# Reading nanobody mutations against a BAH domain

The target is the BAH domain of DNA (cytosine-5)-methyltransferase 3 from Arabidopsis thaliana.

Target sequence: IKYSVGDFVYQIPNYLSKDRGKRRPVFKYGRNVGLRAFVVCQILDIVDLKEPKKGNTTSFEVKVRRFYRPDDVSAEEAYASDIQEVYYSEDTYILPPEAIKGKCEVMKKTDMPLCREYPILDHVYFCDRFYDSSNGCLKKLP

Starting nanobody: QVQLVESGGGLVQAGGSLRLSCAASGFTVSDYSFAWFRRAPGKEREFVAYIFWSGGSTEYTDSVKGRFTISRDHAKNTVSLQMNSLRPEDTAVYYCAKLSPSDFFRKLYWGQGTRVTVSA

Every structure and change in binding described here is a computer prediction, not a measurement.

## F52Q

The first candidate replaces the binder's Phe52 in CDR2 (numbering runs sequentially along each chain) with polar glutamine. The starting design has no reliable placement on the target, so its contacts are unknown. Does F52Q improve predicted binding?

No, it is roughly neutral. The placement stays uncertain, and the start remains the best design so far.

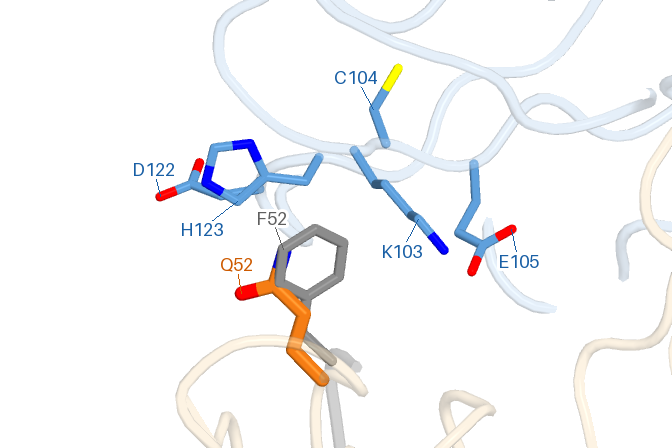
F52Q, with the old side chain in gray, the new one in orange, and target residues including Lys103, Glu105 and His123 in blue. Dashes in these pictures mark polar contacts in a single prediction; some don't hold up in repeat predictions, and the text doesn't count them.

## F34M

In CDR1, the binder's Phe34 becomes a more flexible methionine. Does predicted binding get worse or better?

Worse, most likely. With no dependable model of the complex, the cause is unclear.

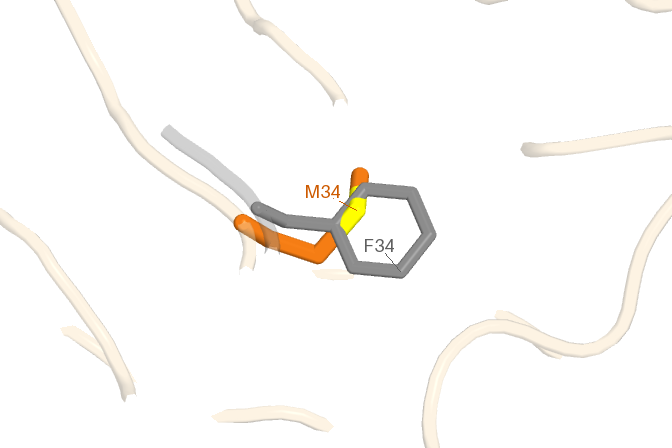
F34M, with no target residue near enough to draw.

## F52P

Proline, which restricts the backbone, replaces the binder's Phe52. Would the modelled complex be more or less stable?

Less stable. The binder still finds no settled position that could explain why.

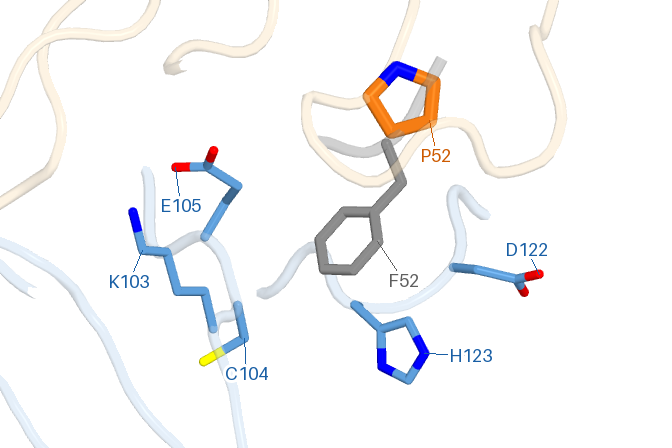
F52P with target residues including Lys103, Glu105 and His123.

## S57K and K107F

The binder gains a positive charge at Ser57 in CDR2 and trades one for an aromatic ring at Lys107 in CDR3. How would you characterise the effect?

Neutral: predicted binding is about the same. The placement remains doubtful, and the two mutations cannot be judged separately.

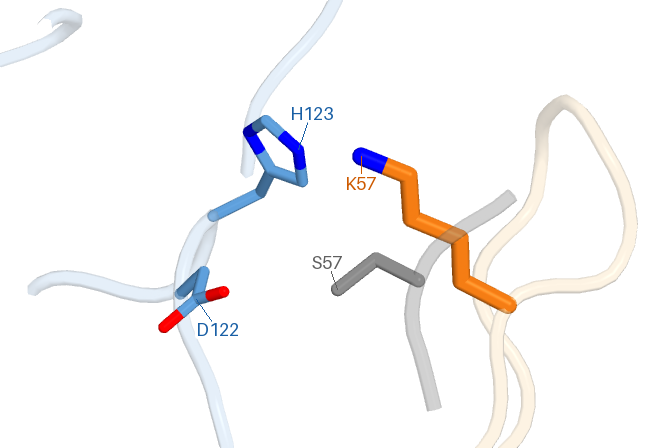
S57K with the target's Asp122 and His123.

## R106F

The binder's charged Arg106 in CDR3 becomes a bulky, nonpolar phenylalanine. Can this be regarded as beneficial?

No, it is predicted to be detrimental, with no trustworthy contacts to suggest a reason.

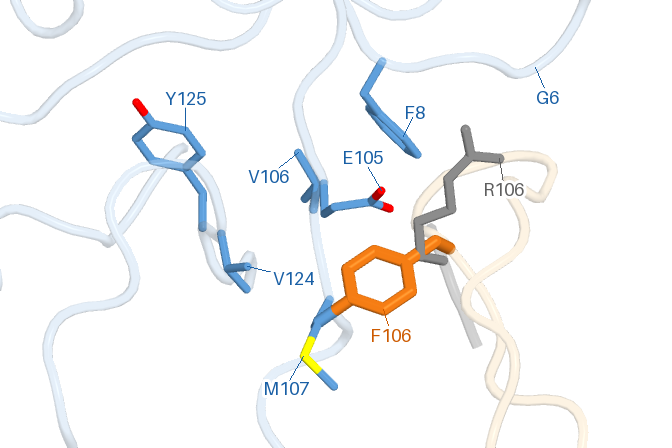
R106F with target residues including Phe8, Glu105, Val106 and Met107.

## F105Q

Next door, the binder's Phe105 gives up its ring for glutamine. Does this bring stronger binding than the best design so far?

No, computed binding roughly matches it. Since neither complex is well defined, this says little about the ring's role.

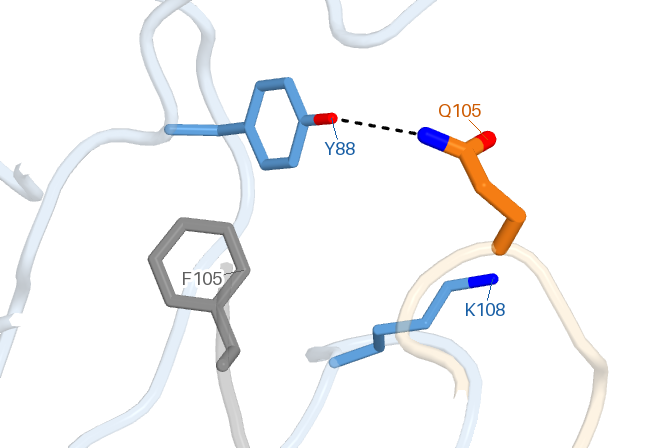
F105Q with the target's Tyr88 and Lys108, the old binder overlaid on the new pose.

## Y50K

Lysine replaces the binder's aromatic Tyr50 in CDR2. Does Y50K improve binding?

No, it makes predicted binding worse, and the binder's position is still unresolved.

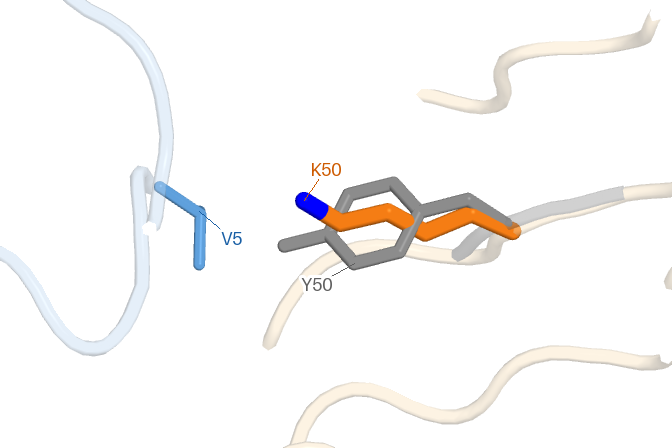
Y50K with the target's Val5, the old binder overlaid on the new pose.

## S33K and W53K

The binder's Ser33 in CDR1 and Trp53 in CDR2 both become lysine. Is binding expected to get worse or better?

Worse, most likely. Either mutation could be responsible, and the structure is too uncertain to tell.

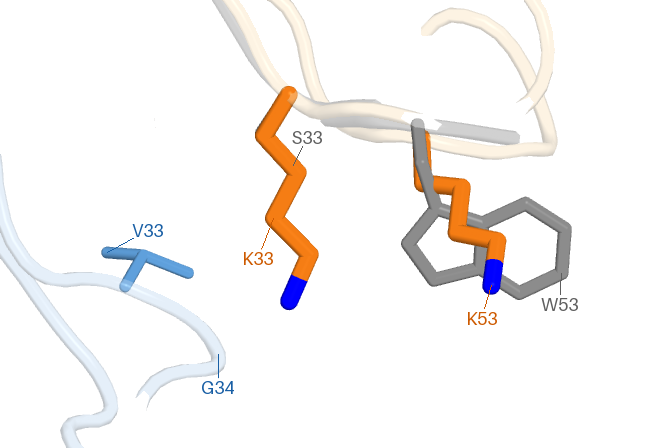
W53K and S33K with the target's Val33 and Gly34, the old binder overlaid on the new pose.

## F52R

If a long, positive arginine replaced the binder's Phe52, would the complex be more or less stable?

Less stable, by prediction, again without reliable contacts. The start is still the best design so far.

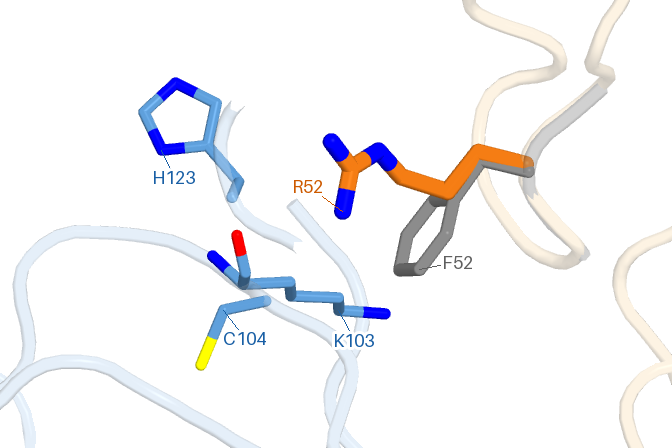
F52R with the target's Lys103, Cys104 and His123, the old binder overlaid on the new pose.

## F52P and R106I

This candidate changes the binder's Phe52 to proline and its Arg106 to isoleucine. How would you characterise the effect?

Favourable: predicted binding improves greatly, and both mutations are carried forward. The binder now has a defined position. Its Ile106 rests against the target's Phe8, Glu105, Val106 and Met107, and forms a backbone-to-backbone hydrogen bond with that valine. The binder's Pro52 makes no consistent contact.

Since F52P alone fares worse than the start, R106I probably drives the gain, though proline may assist it. Isoleucine branches at its beta carbon, which favours an extended backbone. It may therefore pair with this target strand more readily than arginine or phenylalanine does.

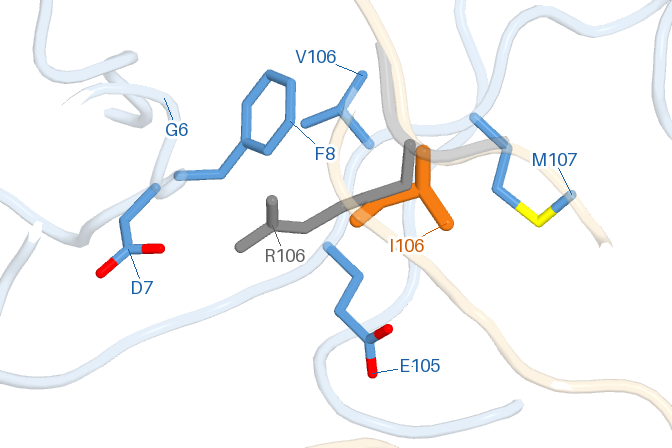
R106I with target residues including Phe8, Glu105, Val106 and Met107.

## Y50H

Histidine replaces the binder's Tyr50, which hydrogen-bonds to the target's Glu105 and lies against its Leu121 and Val124. Can Y50H be regarded as beneficial?

No, it is predicted to be highly detrimental, and the binder loses its defined position. Histidine is probably too short and polar to serve both the hydrogen bond and the nonpolar patch.

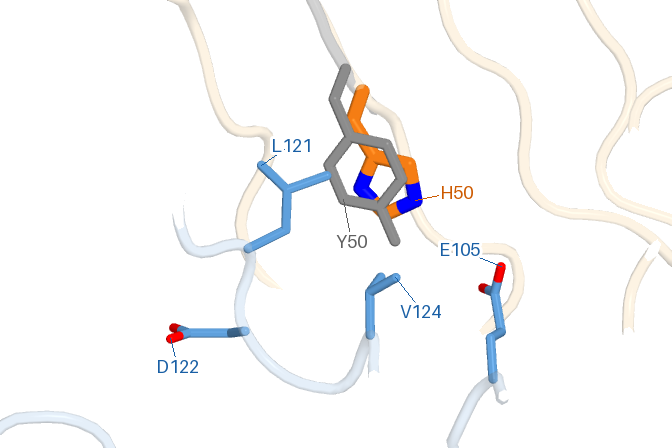
Y50H with the target's Glu105, Leu121, Asp122 and Val124.

## P52R

The binder's Pro52, which has no steady partner on the target, becomes arginine. Does stronger binding result?

No, predicted binding is about equal, so proline stays. Arg52 hydrogen-bonds to the target's Lys103 backbone and His123, while the binder's Glu46 gains a salt bridge to the target's Arg116. However, the binder's Trp53 loses contact with the target's Ile1. That loss, or the cost of stripping water from charged groups, may offset the new bonds.

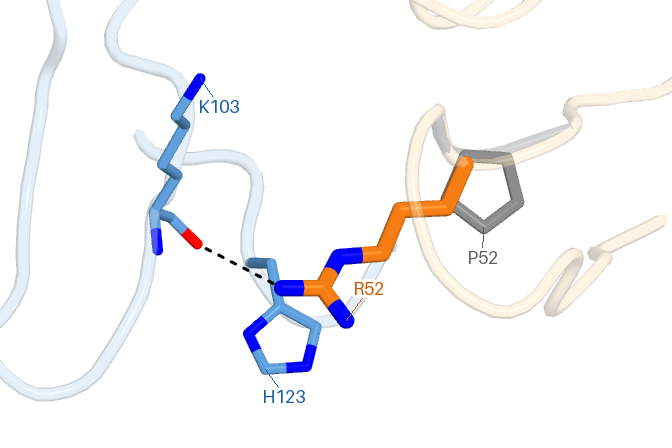
P52R with the target's Lys103 and His123.

## I106T

Threonine replaces the binder's Ile106, which sits against the target's Phe8 and the strand from Glu105 to Met107. Does I106T improve predicted binding?

Yes, and this becomes the best design so far. Thr106 gives up the target's Phe8 but keeps the backbone pairing, and adds hydrogen bonds to the target's Glu105 and Val106 backbone. Elsewhere, the binder's Pro101 settles against the target's Asp7 and Phe8, and the binder's Tyr50 bonds to the target's Asp122 backbone. Threonine likely suits this spot because it keeps the branched shape while offering a hydroxyl to polar neighbours.

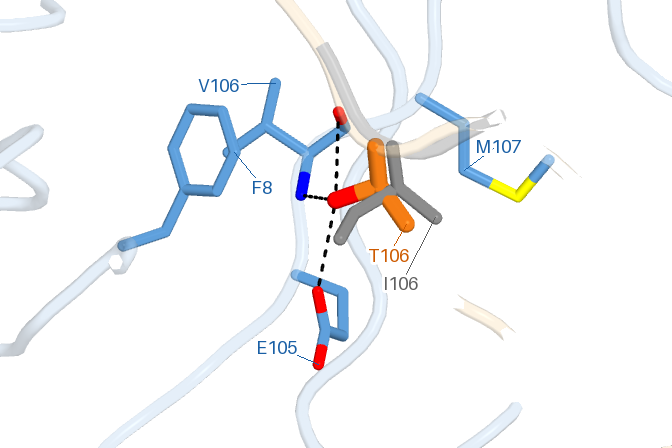
I106T with the target's Phe8, Glu105, Val106 and Met107.

## P52R and F104P

The binder's Pro52, still without a steady contact, becomes arginine, and its Phe104 in CDR3, which leans on the target's Tyr88, becomes proline. Does predicted binding get worse or better?

Most likely neither, and the pair is set aside. Arg52 reaches the target's Lys103 backbone and His123, and Pro104 still meets Tyr88. The binder's Asp103 gains a salt bridge to the target's Arg65 but loses a backbone hydrogen bond to the target's Gln42. Such trades may cancel out.

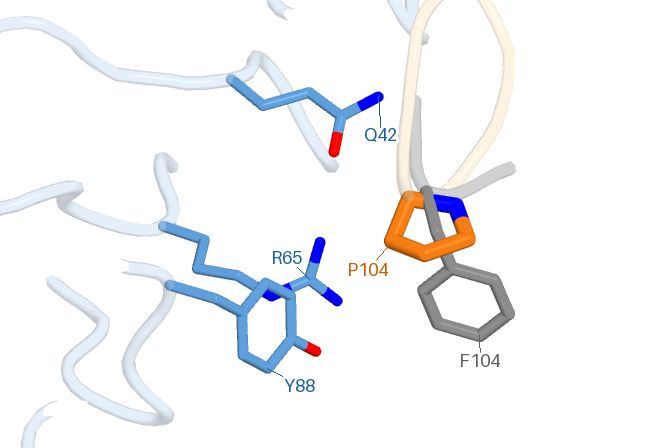
F104P with the target's Gln42, Arg65 and Tyr88.

## P101V

The binder's Pro101 in CDR3 touches the target's Asp7 and Phe8. With valine there, would the modelled complex be more or less stable?

Less stable. Val101 contacts the target's Gly6 and Phe8, but the binder's Ser102 and Asp103 both lose their backbone hydrogen bonds to the target's Gln42. Proline's rigidity probably holds the loop in a useful shape.

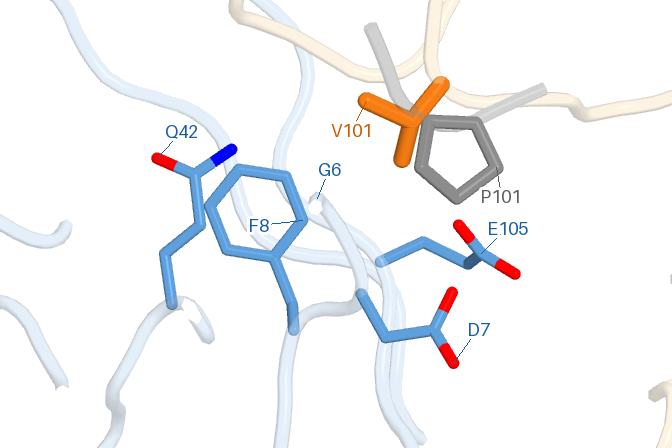
P101V with target residues including Gly6, Asp7, Phe8 and Gln42.

## F104S

Small, polar serine replaces the binder's Phe104, removing the ring that lies on the target's Tyr88. How would you characterise the effect?

Mildly favourable: predicted binding improves slightly, and serine is kept. Ser104 only grazes the target's Phe8, Gln42, Arg65, Phe67 and Tyr88. The contacts do not clearly explain the gain, though less bulk may let the loop settle more easily.

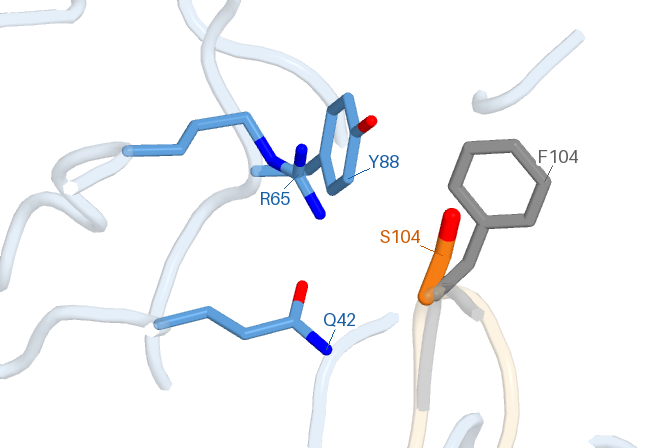
F104S with the target's Gln42, Arg65 and Tyr88.

## S104P

The binder's Ser104, with only those light contacts, becomes proline. Can S104P be regarded as beneficial?

Yes, it is predicted to help slightly, and it is carried forward. Pro104 brushes the same residues, but its neighbours adjust. The binder's Asp103 exchanges its hydrogen bond to the target's Gln42 for a salt bridge to Arg65, and the binder's Phe105 reaches the target's Phe67.

Both gains also appear when F104P accompanies P52R, suggesting that proline acts by shaping the loop. That pair's neutral result fits a small benefit that is easily masked.

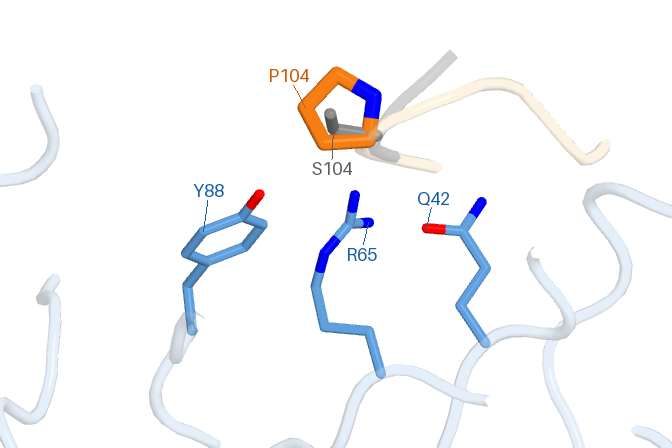
S104P with the target's Gln42, Arg65 and Tyr88.

## F52P, F104P and R106T together

The best design overall carries these three mutations. It has a confidently modelled interface and is predicted to bind far better than the start.

Its sequence: QVQLVESGGGLVQAGGSLRLSCAASGFTVSDYSFAWFRRAPGKEREFVAYIPWSGGSTEYTDSVKGRFTISRDHAKNTVSLQMNSLRPEDTAVYYCAKLSPSDPFTKLYWGQGTRVTVSA

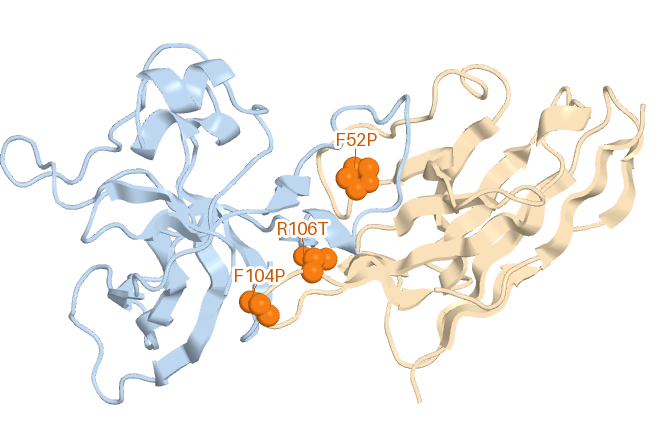
The whole final complex, with the target in pale blue, the binder in pale orange, and the side chains that differ from the start as orange spheres.

## What this target wants from a binder

The predictions favour a CDR3 that pairs its backbone with the target strand around Val106. Binder position 106 does best with a compact, beta-branched residue, especially threonine, which also bonds to the target's Glu105. Beside it, the binder's Phe105 covers a largely nonpolar surface that includes the target's Phe67, Tyr88 and Leu141, although no substitute is tested in a well-placed design. Prolines are favoured at binder positions 101 and 104, probably for loop shape, with the binder's Asp103 facing the target's Arg65.

At a second patch, the models favour keeping the binder's aromatic Tyr50 against the target's Leu121 and Val124. The binder's framework adds further rings, with Phe47 on the target's Tyr118, Pro119 and Leu121, and Phe37 and Trp110 on the target's Pro113.

In the binder, the predictions argue against histidine or lysine at 50, valine at 101 and, on less certain structures, methionine at 34 and arginine or phenylalanine at 106. Extra hydrogen bonds from an arginine at 52 bring no computed gain.